# Reading a nanobody interface with ribosome-binding factor A

Target, ribosome-binding factor A from the Parcubacteria group: MPHTDRRTKVAMLLKELAATFIQQEANANPLITVTNVNISPDLSQATIFFTTIPDGREGDALIFLKRNATNLRNYLKKKMRIKAIPHLEFMVDAGERHRQHMDELVHEIEEKKKE

Starting nanobody: EVQLLESGGGEVQPGGSLRLSCAASGFTFSSYHMSWYRQAPGKQREWVSTIFSSGNTQYAESVKGRFTISRDNAKNTLYLQMSSLRAEDTAVYYCAASSYVGVALTRGFYTKDAYWGQGTLVTVKP

Predicted complex (target, then binder):
Amino acid sequence: MPHTDRRTKVAMLLKELAATFIQQEANANPLITVTNVNISPDLSQATIFFTTIPDGREGDALIFLKRNATNLRNYLKKKMRIKAIPHLEFMVDAGERHRQHMDELVHEIEEKKKE
Amino acid sequence: EVQLLESGGGEVQPGGSLRLSCAASGFTFSSYHMSWYRQAPGKQREWVSTIFSSGNTQYAESVKGRFTISRDNAKNTLYLQMSSLRAEDTAVYYCAASSYVGVALTRGFYTKDAYWGQGTLVTVKP
Repeated sequence: MPHTDRRTKVAMLLKELAATFIQQEANANPLITVTNVNISPDLSQATIFFTTIPDGREGDALIFLKRNATNLRNYLKKKMRIKAIPHLEFMVDAGERHRQHMDELVHEIEEKKKE
Repeated sequence: EVQLLESGGGEVQPGGSLRLSCAASGFTFSSYHMSWYRQAPGKQREWVSTIFSSGNTQYAESVKGRFTISRDNAKNTLYLQMSSLRAEDTAVYYCAASSYVGVALTRGFYTKDAYWGQGTLVTVKP
């Protein structure tokens, strides 16, 4: 990635830091996986998408994320060193789970072709 | 065409029970997260409960223990079993369907790009 704009750089860093925070703070019950981050054009809003393992624990994950949102915001404030952290919201990513399954199937087919 | 049709509202005494239904059509019901919202006179619409496509459920604190959300994917129907009803539960209750449900620190749980029903009135008599 030799060139990315500011919005993309902030989204990539936010995704990495949110995933790290969750890994450090969660008890893996459920396991919460950050799948994507969308940031508004003016950098004022950020949506953090996630899935759970096992499936069906999305509600428990949302409760955990709601309880820890302020701590996450403080963590981001320290690590990102930007003047204003976007307002955070969390979204269940049902479409990403389906897309991930399809990508895994395609990847398996491509690996078999190399053999 | 997406349609959500609520029913089961009516008048009930304090401590009473009602079961709301929402019949859905025009989309793949089993793939959507389903929610109930309510709006009391003069107040903003507020989230009541969500059942995710996975079957996981969440409730607003004000209804936890009294309301039970459920779904029947074979009948494309969402339900809300309400018990121990109080005067403050008086509102128009709305069914909502969305593939996007989330939480924001200041707003709590919410749906994005949702389809909405017309609402059904629940009145808990004084």

The site combines a helical face of the target, including Leu62, Ile63 and Lys66, with a strand carrying Glu89 through Val92. The nanobody approaches through its CDR2 and CDR3 loops. Numbering is sequential along each chain.

All structures and binding outcomes here are computed, not measured. Each mutant is built from the reference, the best design so far. Mutations are always in the nanobody, and the residues they contact are the target's.

## Mutant 1

Problem: Gln58 rests against target Gly59 and Ile63, Val101 pairs backbones with Val92, and Tyr110 hydrogen-bonds to Glu89 and contacts Met91. Do Gln58Asp, Val101Asn and Tyr110Glu give better affinity than the reference has?

Solution: No, poorer predicted affinity, with no reliable pose. Glu110 may repel target Glu89.

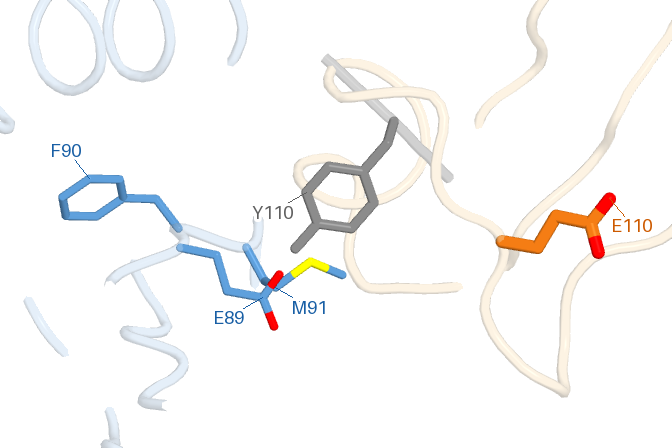
Tyr110Glu is overlaid on the reference pose, old side chain gray and new orange, with target Glu89, Phe90 and Met91 blue. These views use one predicted model apiece and draw its polar contacts as dashes; some don't hold up in repeat predictions, and the text doesn't count them.

## Mutant 2

Problem: His33 grazes target Val92, while Tyr110 lies against Glu89 and Met91. Would the His33Phe, Tyr110Arg mutant bind better or worse?

Solution: Worse than the reference, by prediction. Arginine could in principle pair with target Glu89, but no dependable pose supports that.

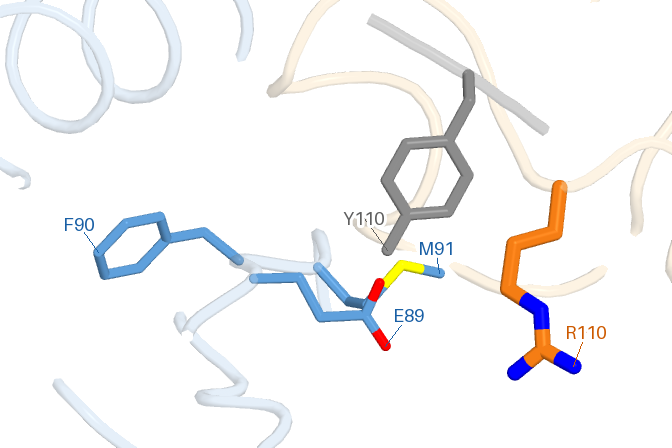
Tyr110Arg is overlaid beside target Glu89 and Met91.

## Mutant 3

Problem: Phe52 covers target Glu58, Gly59 and Leu62, Ser54 skims Gly56 and Glu58, and Leu105 meets Ala69. Should I expect Phe52Ser, Ser54Asn and Leu105Asp to boost binding?

Solution: No, expect a decline. The placement is uncertain, but removing two hydrophobic side chains plausibly costs buried surface.

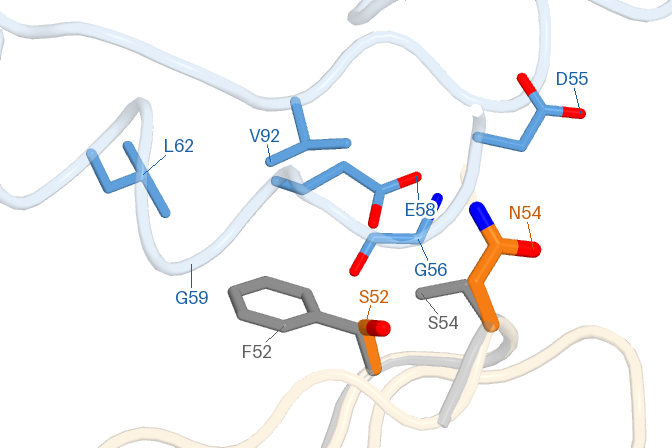
Ser54Asn and Phe52Ser are overlaid near target Gly56, Glu58 and Leu62.

## Mutant 4

Problem: Asn56 hydrogen-bonds to the backbone of target Gly56, and Gly102 brushes Leu62, Phe90 and Met91. Do Asn56His and Gly102Ser improve affinity?

Solution: No, computed affinity is poorer. Both residues grow and may crowd the interface, though the geometry is unresolved.

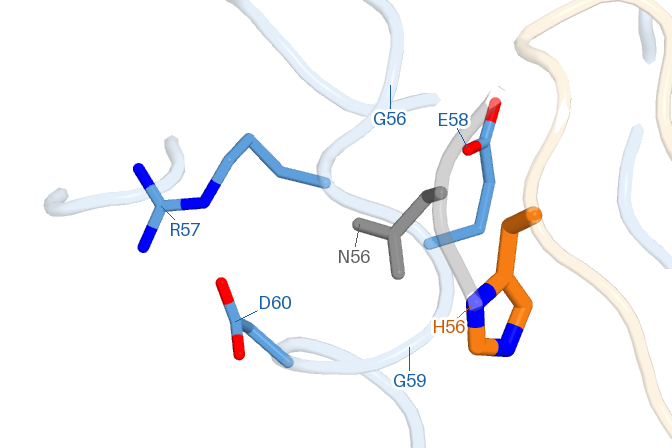
Asn56His appears with target Gly56, Gly59 and Asp60.

## Mutant 5

Problem: Beside the lightly engaged Gly102, Val103 contacts target Leu62, Lys66 and Phe90, pairing backbones with the last. Would the Gly102Leu, Val103Gly mutant bind better or worse?

Solution: Worse in the model, with no convincing pose. Moving bulk one position along may disturb the strand pairing.

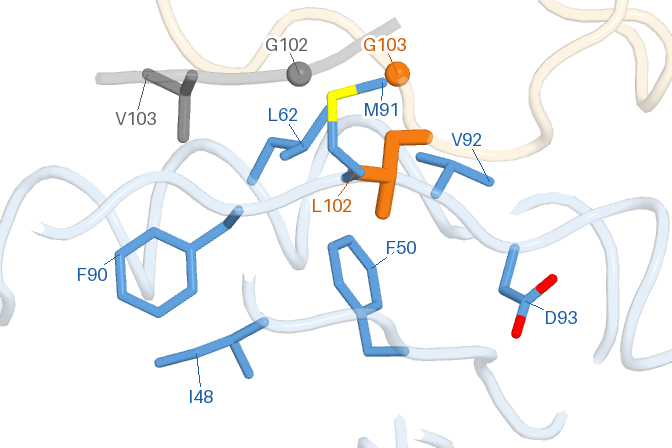
Gly102Leu and Val103Gly are overlaid near target Leu62, Phe90 and Met91.

## Mutant 6

Problem: Asn56 bonds to target Gly56, Gln58 meets Gly59 and Ile63, and Val103 sits among Leu62, Lys66 and Phe90. Should I expect a boost from Asn56Thr, Gln58Tyr and Val103Ile?

Solution: No, expect weaker binding. Without a trustworthy pose, the contacts offer no explanation.

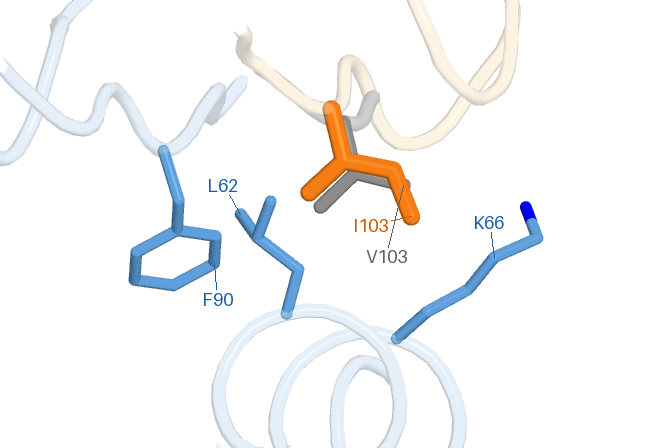
Val103Ile appears with target Leu62, Lys66 and Phe90.

## Mutant 7

Problem: His33 just reaches target Val92, and Val103 leans on Leu62, Lys66 and Phe90. Do His33Asp and Val103Thr give better affinity?

Solution: No, poorer modelled affinity and an unsettled pose. Threonine keeps valine's shape, but its hydroxyl may suit these largely nonpolar surroundings less well.

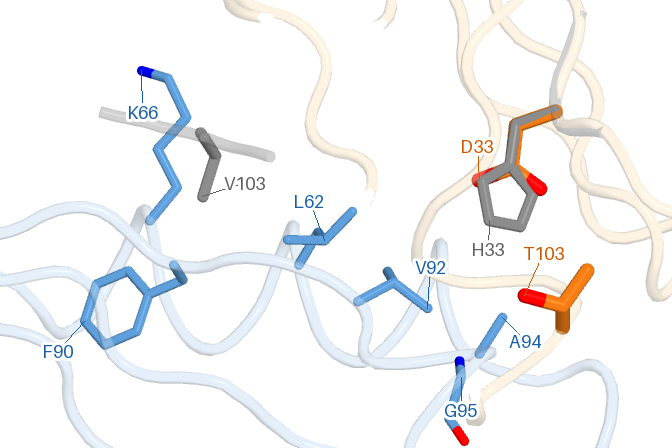
Val103Thr and His33Asp are overlaid near target Leu62, Phe90 and Val92.

## Mutant 8

Problem: Asn56 engages target Gly56, Val103 nestles by Leu62 and Phe90, and Lys112 contacts Met91. Would the Asn56Thr, Val103Asp, Lys112Val mutant bind better or worse?

Solution: Worse, by prediction. No clear pose emerges, but burying a charge at position 103 is probably costly.

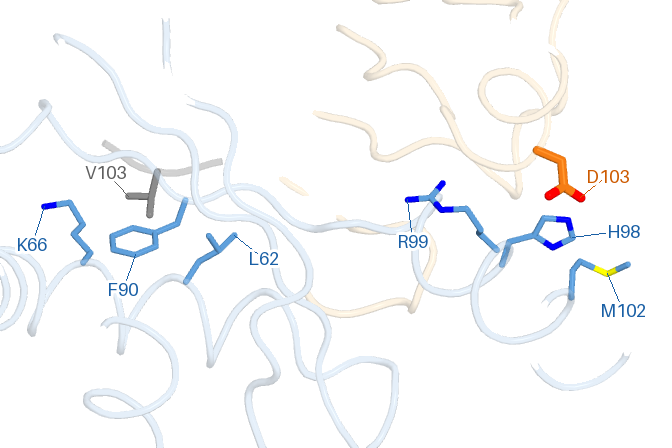
Val103Asp is overlaid among target Leu62, Lys66 and Phe90.

## Mutant 9

Problem: Asn56 and Tyr110 hydrogen-bond to target Gly56 and Glu89 respectively, and Gly108 grazes Lys66. Should I expect Asn56Ile, Gly108Ile and Tyr110Trp to boost binding?

Solution: No, expect a decline. Isoleucine cannot supply asparagine's side-chain hydrogen bond, and added bulk may hinder CDR3, although the pose is too uncertain to tell.

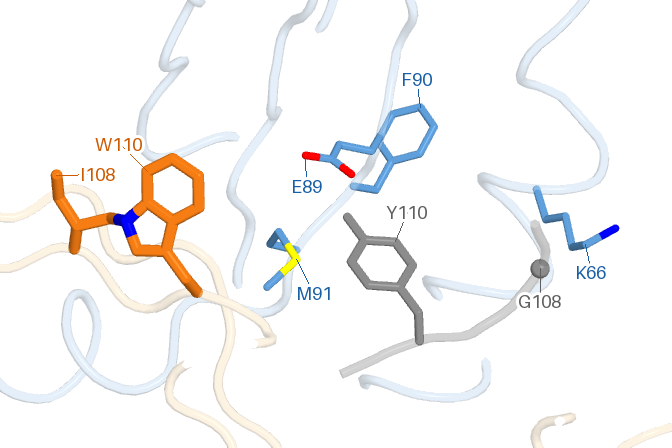
Tyr110Trp and Gly108Ile are overlaid near target Lys66, Glu89 and Met91.

## Mutant 10

Problem: Tyr100 contacts target Phe49 and Met91, Val103 meets Leu62, Lys66 and Phe90, and Phe109 covers Leu62 and Ile63. Do Tyr100Phe, Val103Leu and Phe109Trp improve affinity?

Solution: No, predicted affinity falls, and the placement is unreliable. The chemistry changes little, which suggests that shape matters.

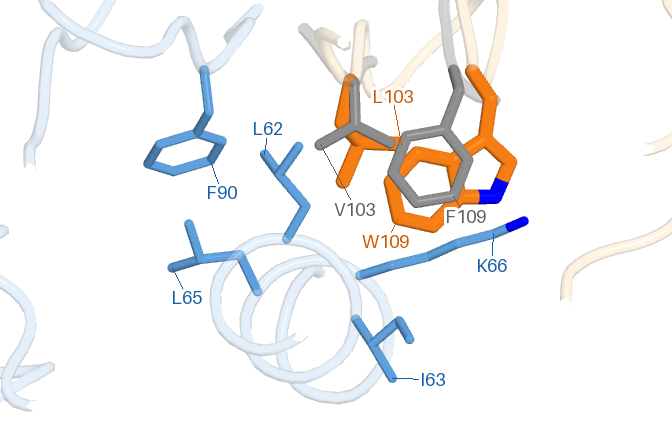
Val103Leu and Phe109Trp appear with target Leu62, Ile63, Lys66 and Phe90.

## Mutant 11

Problem: Val103 and Phe109 both press against target Leu62. Would the Val103Leu, Phe109Gly mutant bind better or worse?

Solution: Worse in the model, with no credible pose. Losing the ring may uncover the target helix and loosen CDR3.

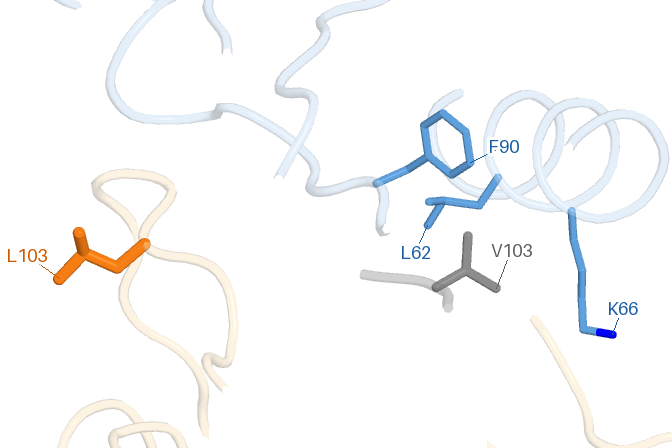
Val103Leu is overlaid among target Leu62, Lys66 and Phe90.

## Mutant 12

Problem: Ala104 skims target Leu88 and Glu89, while Tyr110 hydrogen-bonds to Glu89 and contacts Met91. Should I expect Ala104Ser and Tyr110Ile to boost binding?

Solution: Yes, a large boost is predicted, and this mutant becomes the reference. Ile110 gives up the hydrogen bond but still lies against target Glu89 and Met91, while Ser104 makes only light contact. Elsewhere, His33 gains a hydrogen bond to target Glu58, Ser99 a backbone hydrogen bond to Arg97, and Tyr100 contact with Val92.

A compact hydrophobic residue at 110 may seat the loop better than tyrosine, tryptophan or a charged residue does, though Ser104's contribution cannot be separated.

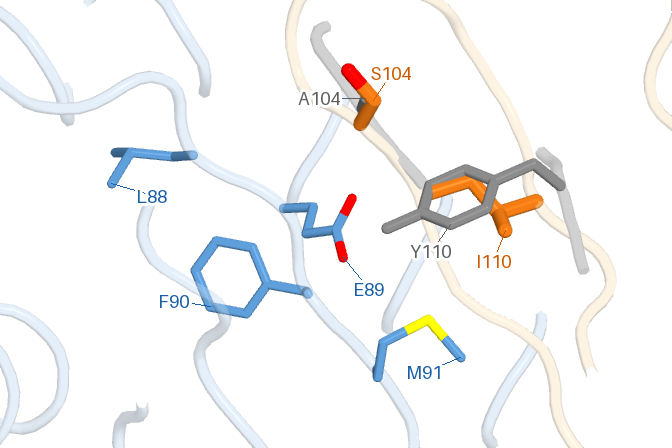
Tyr110Ile and Ala104Ser appear with target Leu88 through Met91.

## Mutant 13

Problem: Leu105 now contacts target Ala69, Leu88 and Phe90, with backbone hydrogen bonds to Lys66 and Leu88. Phe109 covers target Leu62, Ile63 and Lys66. Do Leu105Ile and Phe109Asn give better affinity?

Solution: No, poorer computed affinity. The pose shifts, Ile105 retains only target Ala69, and Asn109 finds no stable partner. Lost hydrophobic contact probably outweighs the gains made by nanobody Phe52 and Ser54.

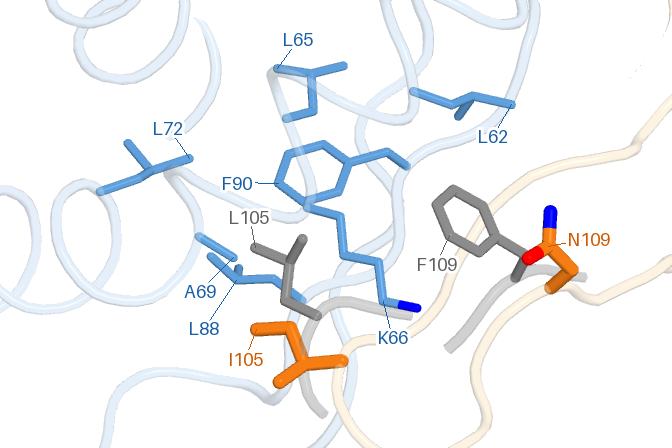
Leu105Ile and Phe109Asn appear with target Leu62, Lys66, Ala69 and Leu88.

## Mutant 14

Problem: Gln58 meets target Ile63, Tyr100 spans Met91, Val92 and Ala94, and Val101 contacts Leu62 while pairing with Val92. Would the Gln58Ile, Tyr100Val, Val101Glu mutant bind better or worse?

Solution: Worse, by prediction. In a shifted pose, Ile58 keeps target Ile63, but Val100 only brushes Met91, and Glu101 loses Leu62 while retaining its backbone pairing. Thinner CDR3 packing is a likely cause.

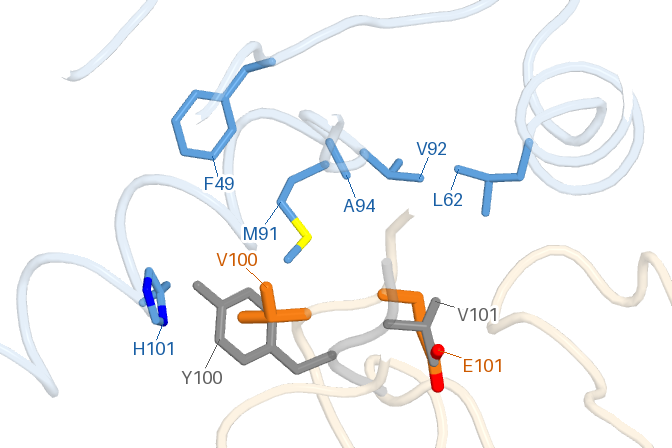
Tyr100Val and Val101Glu appear with target Leu62, Met91, Val92 and Ala94.

## Mutant 15

Problem: Gln58 contacts target Ile63. Val101 and Val103 both touch target Leu62, pairing with Val92 and Phe90 respectively. Should I expect a boost from Gln58Asp, Val101Asn and Val103Phe?

Solution: No, expect a steep decline. Asp58 forms a salt bridge with target Lys66 and the backbone pairing survives, but Asn101 and Phe103 both leave Leu62, the ring meeting Leu65, Lys66 and Ala69. Lys112 also loses its salt bridge to target Glu89, and nanobody His33 and Ser99 their hydrogen bonds. The new charge pair apparently cannot repay these losses.

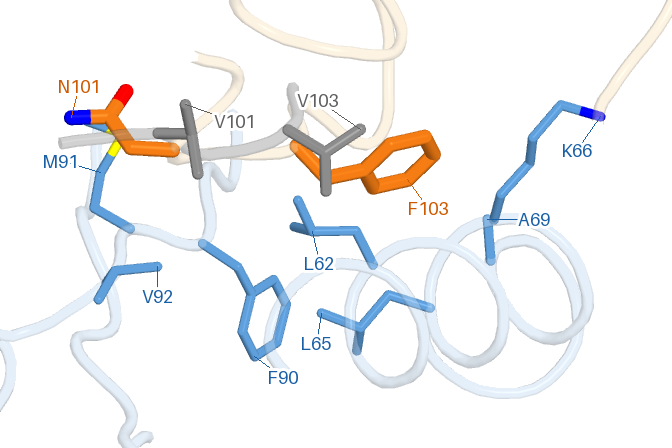
Val103Phe and Val101Asn appear with target Leu62, Leu65, Phe90 and Val92.

## Mutant 16

Problem: Asn56 now hydrogen-bonds to target Asp60, Gln58 touches Ile63, and Phe109 covers Leu62, Ile63 and Lys66. Do Asn56Ser, Gln58Leu and Phe109Tyr give better affinity?

Solution: Yes, far better predicted affinity, and all three carry forward into the reference. The pose shifts: Ser56 hydrogen-bonds to the backbones of target Gly56 and Gly59, Leu58 spreads over Gly59, Leu62 and Ile63, and Tyr109 keeps Leu62 and Lys66. Ser54 replaces His33 as the hydrogen-bond partner of target Glu58, while Tyr100 loses target Met91.

Small serine may let CDR2 approach the target backbone while leucine covers the nonpolar helix face, but the credit belongs to the set.

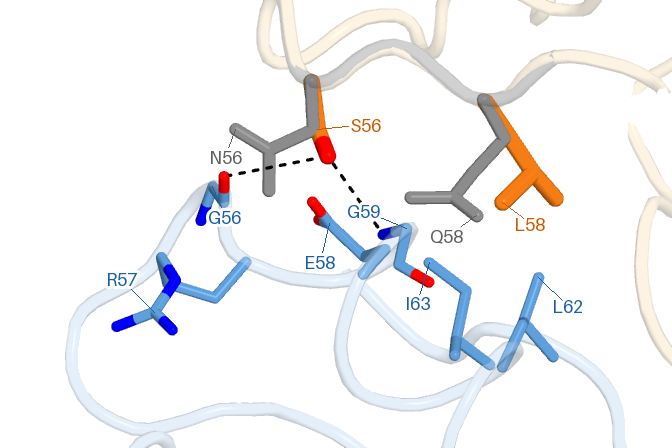
Asn56Ser and Gln58Leu appear with target Gly56, Gly59, Leu62 and Ile63, the old binder overlaid on the new pose.

## Mutant 17

Problem: Ser54 hydrogen-bonds to target Glu58, Ser56 bonds to Gly56 and Gly59, and Ser99 grazes Arg97. Would the Ser54His, Ser56Arg, Ser99Asp mutant bind better or worse?

Solution: Far worse in the model. His54 rests on target Gly56, Arg56 forms a salt bridge with Asp60, and Asp99 skims Ala94. The serine hydrogen bonds vanish and Leu58 loses target Leu62, suggesting that larger residues spoil CDR2's close fit.

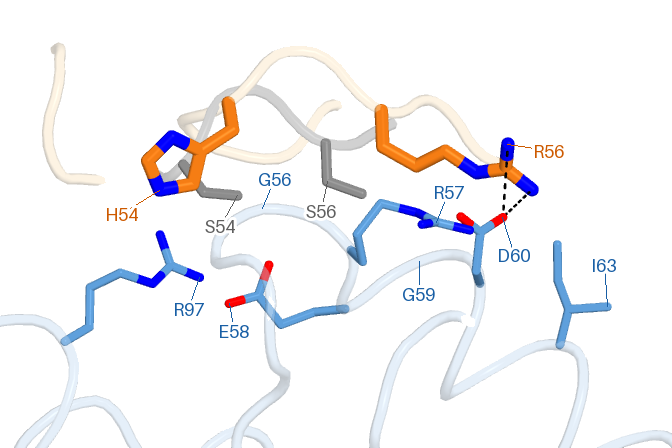
Ser56Arg and Ser54His appear with target Gly56, Glu58 and Asp60.

## Mutant 18

Problem: Ser99 lightly touches target Arg97, Ser104 brushes Leu88 and Glu89, and Tyr109 contacts Leu62 and Lys66. Should I expect Ser99His, Ser104Gly and Tyr109Trp to boost binding?

Solution: No, expect a large decline. His99 and Gly104 make only marginal contact. Trp109 adds target Ile63, but Leu58 loses target Leu62, and Ser56 its bond to target Gly59. The bigger ring may displace CDR2, or glycine may loosen CDR3.

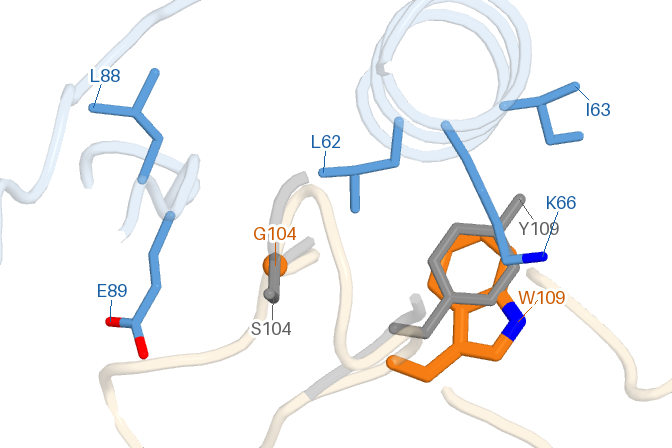
Tyr109Trp and Ser104Gly appear with target Leu62, Ile63, Lys66 and Glu89.

## What the target wants

Mutant 16 is the best overall, predicted to bind far better than the start. It carries Asn56Ser, Gln58Leu, Ala104Ser, Phe109Tyr and Tyr110Ile.

Final nanobody: EVQLLESGGGEVQPGGSLRLSCAASGFTFSSYHMSWYRQAPGKQREWVSTIFSSGSTLYAESVKGRFTISRDNAKNTLYLQMSSLRAEDTAVYYCAASSYVGVSLTRGYITKDAYWGQGTLVTVKP

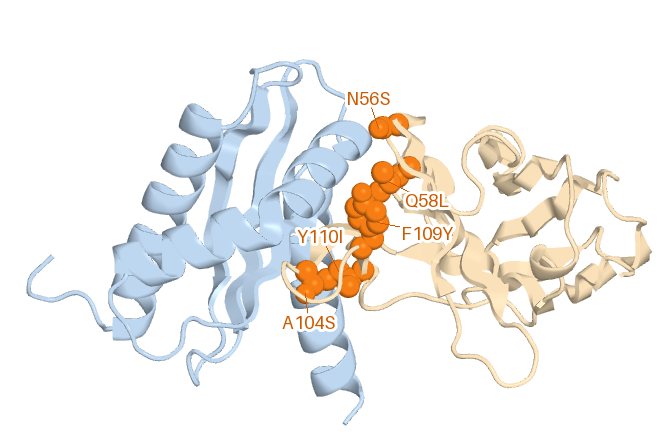
The final complex shows the target pale blue and the nanobody pale orange, with side chains that differ from the start as orange spheres.

The predictions favor a CDR3 that pairs with the target strand, with Val101, Val103 and Leu105 bonding backbone to backbone with target Val92, Phe90 and Leu88. Leu105 also reaches target Ala69, Leu72 and Arg73. Compact, hydrophobic Ile110 lies against target Met91, while Arg107 and Lys112 form salt bridges with target Glu89.

Around target Leu62, they favor hydrophobic or aromatic cover from nanobody Phe52, Leu58, Val103 and Tyr109. Nearby, small hydrogen-bonding serines at 54 and 56 suit target Glu58 and the neighboring backbone.

Because the mutations come in groups, preferences at single positions remain inferences. With that caution, the predictions argue against replacing Val103, putting polar residues at 101 or 105, enlarging the CDR2 serines, removing the ring at 109, using tryptophan at 109 or 110, or trading close packing for a new salt bridge.